Researcher: Which surface does this minibinder cover on RimP, a ribosome maturation factor from Pseudomonadota?
The target: MRIEEIENIIEPVATSHGCSLWGVDLLRGKKRPTIRVYIDAIAGATIDDCEKIAKDLNYEFALEDDFIDQDYVLEVSTPGIDRKFFKADQLESFLTEEFNLKLKENKDGKKSIIAKLTKVQNNIVSFNYMDEEINIDFSDLDLCRLKPNFEELMRVNK
The starting binder: MFRSRAEARAYLRERGLPVLDVRYSVVTEPDGTMWAYLRFFFLDGDEIEEASAYWRLDDDPRR

Modeller: An exposed strand edge, the helix beside it and part of the C-terminal helix. The binder's first strand pairs with target Leu74, Val76 and Thr78. All structures and effects on binding here are computed, not measured.

Researcher: What does V27E+I48V+L57I do to the binder?

Modeller: It ranks worse, so the start stays. Binder Glu27 puts a negative charge near target Glu75, where valine simply packed, and the shorter Val48 keeps target Phe150 but loses Met154. Repulsion and thinner packing may both contribute.

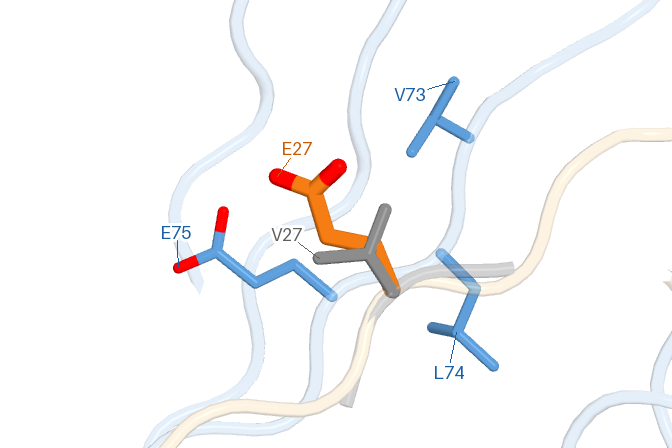
V27E beside target Val73, Leu74 and Glu75, with the old side chain gray, the new one orange and target residues blue. Throughout, dashed lines are the polar contacts of just the one model drawn; only those that persist from model to model count as bonds in the text.

Researcher: And M1G+R23Q+T28V?

Modeller: The modelled interface improves, making this the best design so far. Binder Gln23 trades arginine's salt bridge with target Asp82 for hydrogen bonds to Ser77 and the backbone of Thr78 and Pro79. Binder Val28 gives up a hydrogen bond to target Asn58 and packs against Leu74, while position 1 makes no lasting contact. No edit can be credited individually.

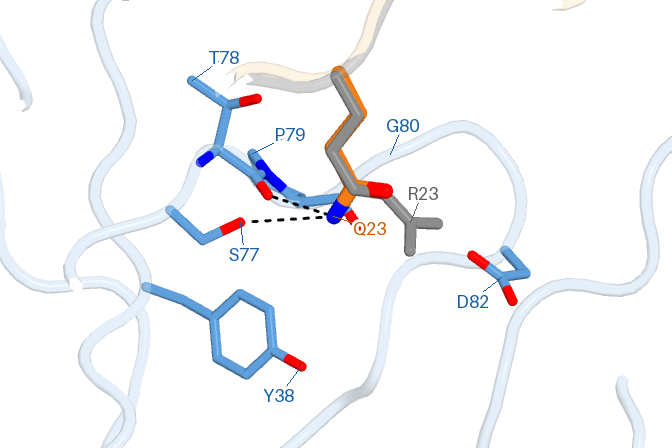
R23Q among target Ser77, Thr78, Pro79, Gly80 and Asp82.

Researcher: What about M34Y+I48L+R63Y?

Modeller: It ranks about level, so the edits are dropped. Binder Tyr34 adds packing with target Ala54 and a hydrogen bond to Asn58, and Leu48 meets target Phe150 as isoleucine did. The extra contacts bring no net gain.

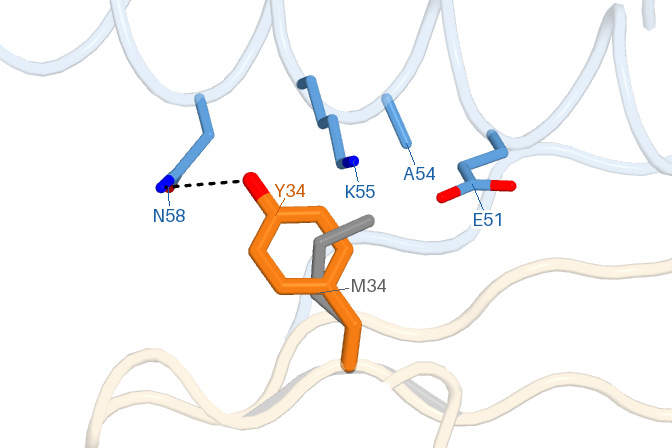
M34Y near target Ala54, Lys55 and Asn58.

Researcher: How does F41K+I48A+L57N fare?

Modeller: It is computed to be unfavorable and is discarded. Binder Lys41 swaps packing on target Ile81 for a salt bridge with Asp82, Asn57 hydrogen-bonds to target Glu51, and Ala48 offers target Phe150 only a methyl group. The polar gains may not repay the lost hydrophobic bulk.

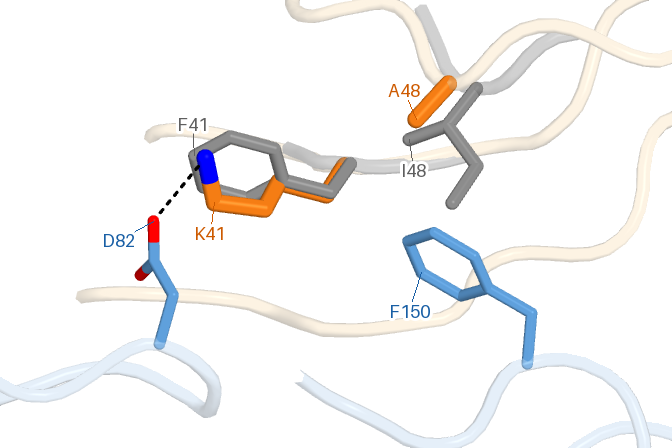
I48A and F41K with target Asp82 and Phe150, the old binder overlaid on the new pose.

Researcher: What happens with R5E?

Modeller: This is expected to be a stronger binder and becomes the best design so far. In the binder's helix, Arg5 had no steady target contact, and Glu5 only grazes target Ile47. Binder Leu38 now packs against Ile47, while Gln23 loses its bond to target Ser77. The benefit may be indirect, through charge or packing.

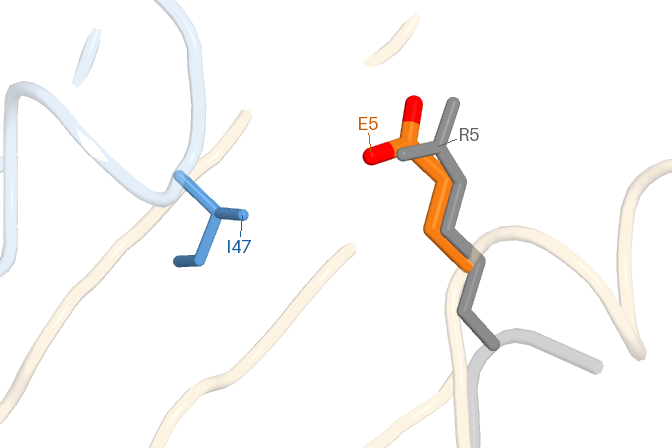
R5E with target Ile47.

Researcher: And L20I+F41Y+E47M?

Modeller: The ranking hardly moves, and nothing is kept. Binder Ile20 adds target Leu153 to its contact with Asn157, Tyr41 still lays a ring on target Ile81, and Met47 only brushes target Met154, as glutamate did.

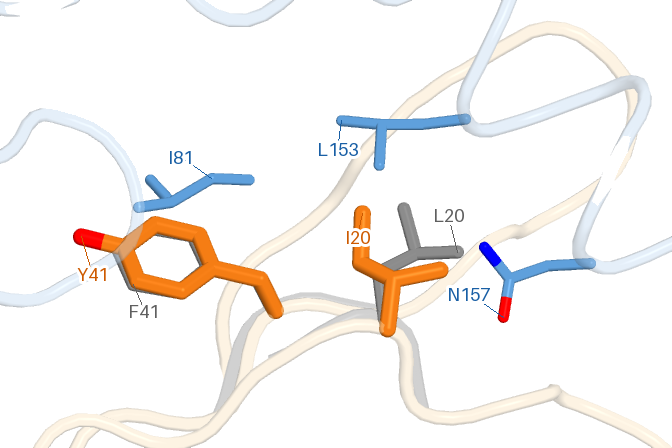
L20I and F41Y with target Ile81, Leu153 and Asn157.

Researcher: What of V22I+E29Q+L57I?

Modeller: It ranks much the same and is set aside. Binder positions 22 and 29 remain marginal contacts, and Ile57 packs against target Glu51 like leucine. That makes L57I a less likely cause of the earlier setback.

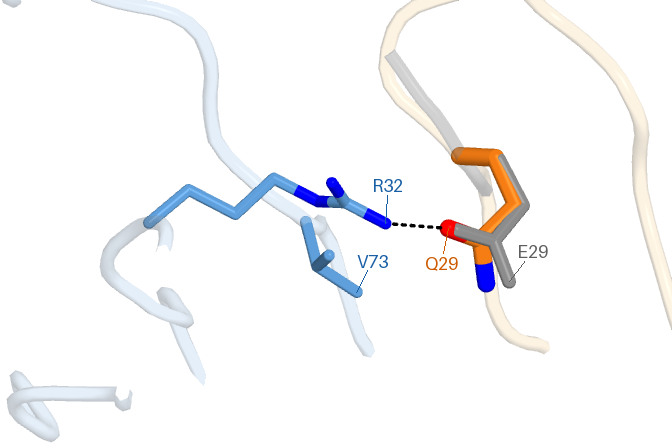
E29Q near target Arg32 and Val73.

Researcher: What does S25A do?

Modeller: It is computed to be neutral, so serine stays. Binder Ala25 still packs against target Ser77 but cannot hydrogen-bond through its side chain. Binder Gln23 regains its own bond to Ser77, perhaps compensating.

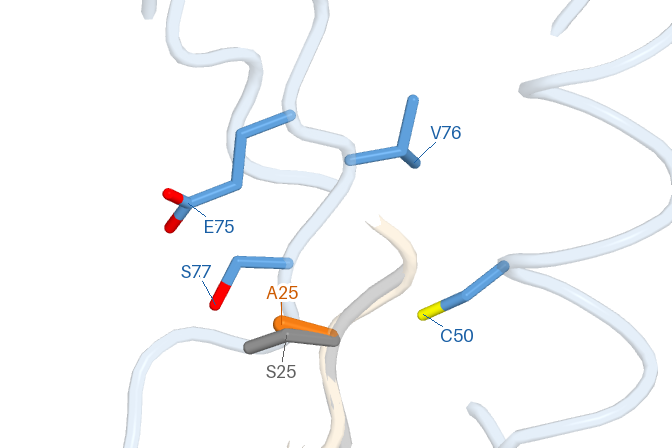
S25A beside target Glu75, Val76 and Ser77.

Researcher: And D21I+P30H+P61H?

Modeller: The modelled interface is neither better nor worse, and the edits are left out. Binder Ile21 keeps packing on target Ile81 but loses aspartate's hydrogen bond to its backbone. Binder His30 gains a hydrogen bond to target Arg32 and loses Tyr72. These exchanges may cancel.

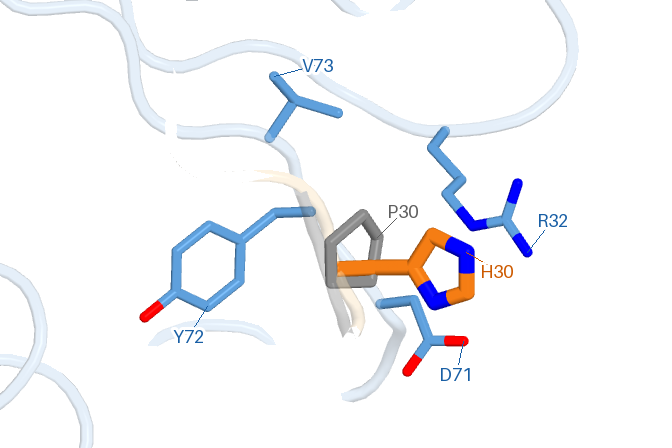
P30H with target Arg32, Asp71 and Tyr72.

Researcher: How about A6S?

Modeller: The ranking holds steady, and alanine stays. Neither side chain makes a lasting target contact from this spot in the binder's helix.

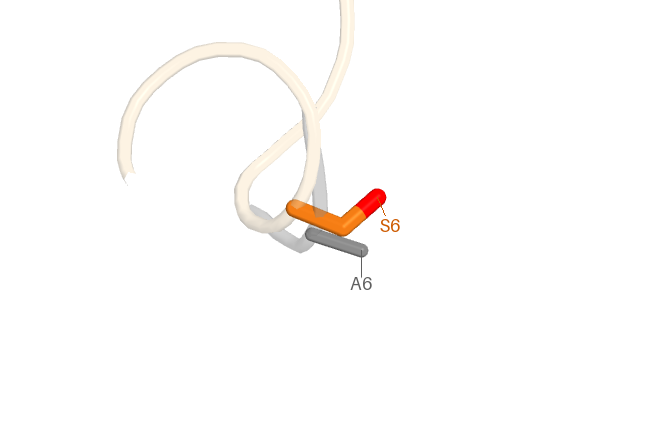
A6S, with no target residue close enough to draw.

Researcher: What comes of E5R+P30Q+F41W?

Modeller: The modelled interface deteriorates, so none is adopted. Binder Gln30 keeps target Asp71 but loses proline's contacts with Arg32 and Tyr72, while Trp41 covers target Gly80 as well as Ile81. Restoring binder Arg5 undoes a favorable edit, which could itself explain the decline.

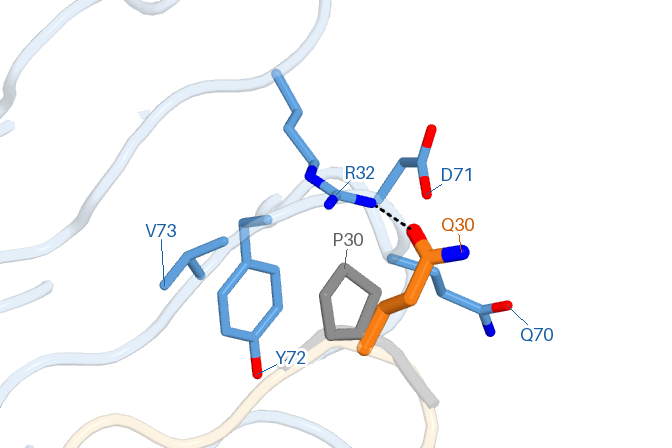
P30Q near target Arg32, Asp71 and Tyr72.

Researcher: And E29M?

Modeller: It ranks about equal and is not kept. Binder Met29 packs against target Val73, which glutamate only skimmed, but this nonpolar contact appears to add little.

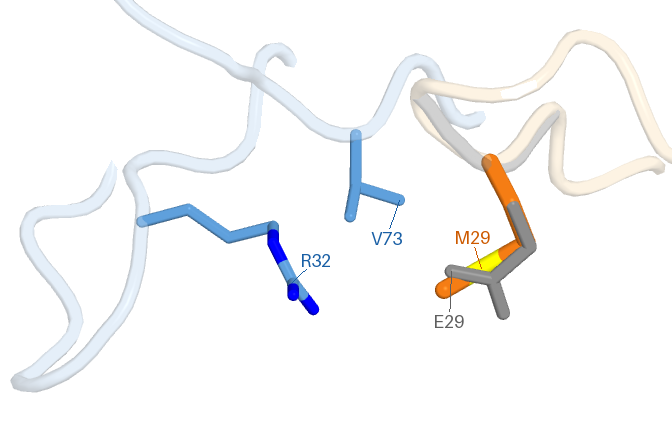
E29M with target Arg32 and Val73.

Researcher: What does A36M change?

Modeller: Predicted binding is about the same, so alanine remains. Binder Met36 contacts target Ile47 as alanine did, but binder Val26 and Leu38 lose their hold on it. The longer side chain seems to redistribute the packing.

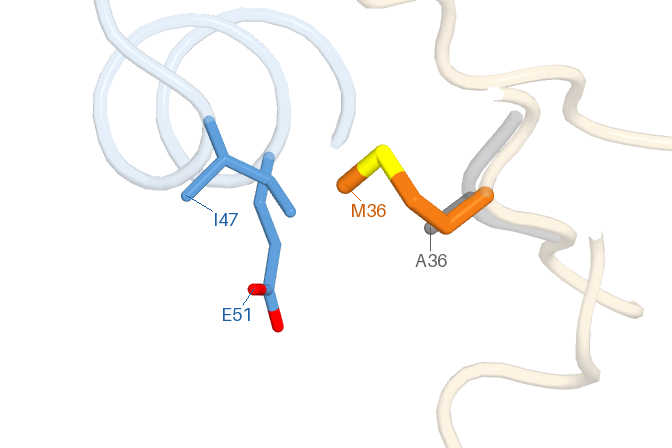
A36M with target Ile47 and Glu51.

Researcher: How does E5F+W55Y+L57F do?

Modeller: It is expected to be a weaker binder and is dropped. Binder Phe5 makes no steady contact, Tyr55 newly grazes target Ile47, and Phe57 stays on target Glu51. Binder Ala36 and Leu38 both come off Ile47, which may matter, as may removing Glu5.

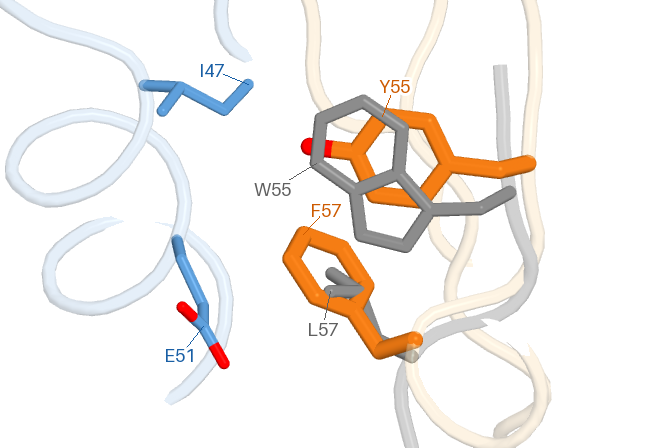
L57F and W55Y with target Ile47 and Glu51.

Researcher: And Q23R+V28T+F41E?

Modeller: It is computed to make little difference and is not carried forward. Binder Arg23 and Thr28 recover their original bonds to target Asp82 and Asn58, while Glu41 only skims target Ile81 and Phe150. So Gln23, Val28 and the ring at 41 are not clearly required, although effects could offset one another.

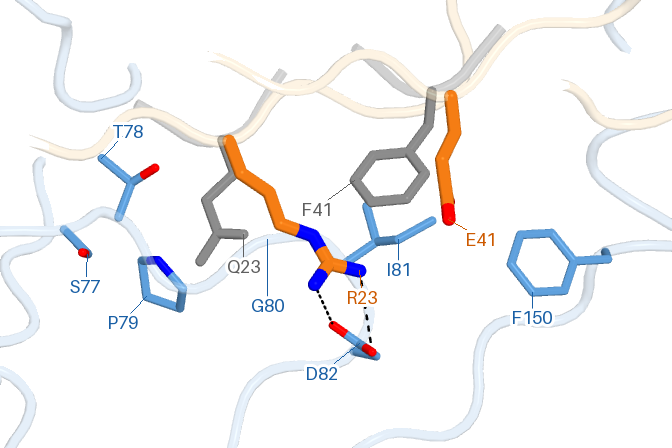
Q23R and F41E near target Thr78, Pro79, Ile81, Asp82 and Phe150.

Researcher: What about V22L+V26H+V28I?

Modeller: It ranks worse and is discarded. Binder Leu22 loses a faint contact with target Thr78, and Ile28 shifts its packing from target Leu74 to the helix. Binder His26 keeps the strand pairing but loses target Ile47, as do binder Ala36 and Leu38. A bulkier, polar ring may fit poorly here, though its effect is not isolated.

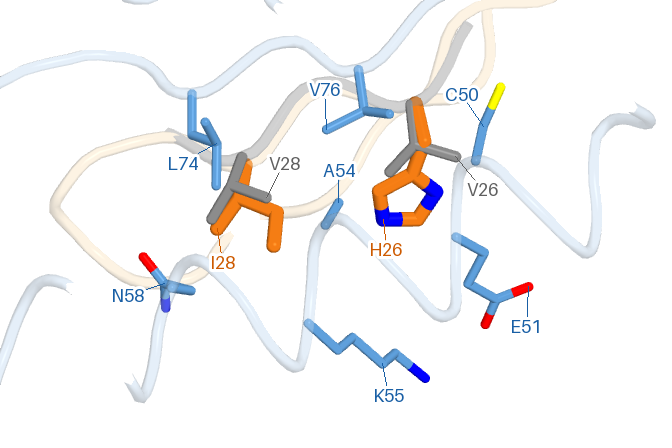
V26H and V28I with target Cys50, Glu51, Ala54, Asn58, Leu74 and Val76.

Researcher: Which design comes out best overall?

Modeller: The one carrying M1G+R5E+R23Q+T28V. It ranks far better than the start, and its predicted interface is confident.
Its sequence: GFRSEAEARAYLRERGLPVLDVQYSVVVEPDGTMWAYLRFFFLDGDEIEEASAYWRLDDDPRR

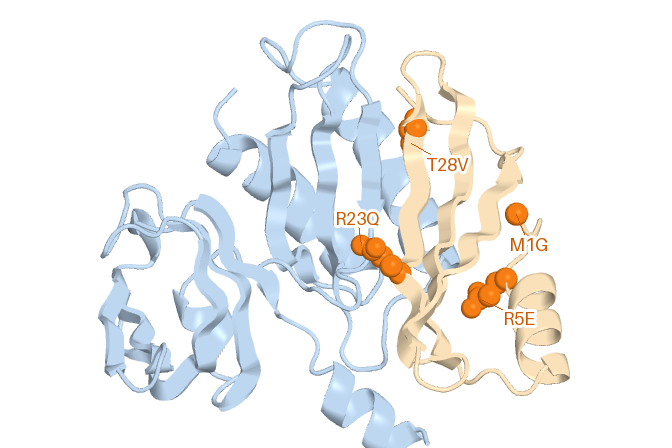
The final complex, with the target pale blue, the binder pale orange and side chains that differ from the start as orange spheres.

Researcher: What does this target want from a binder?

Modeller: The predictions favor a strand whose backbone pairs with target Leu74, Val76 and Thr78, here through binder Val28, Val26 and Tyr24. They favor nonpolar packing around target Ile47, from binder Tyr24, a compact Val26, Ala36 and Leu38, and a side chain like isoleucine or leucine at binder 48 against target Phe150.

Glutamate is preferred to arginine at binder 5, despite little direct contact. Binder Gln23 suits the backbone of target Thr78 and Pro79, although arginine appears workable, and extra contacts at binder 29 or 34 bring no evident gain.

The cautions all come from combined edits, so they are tentative: avoid an acid facing target Glu75, a smaller side chain at binder 48, and histidine at binder 26.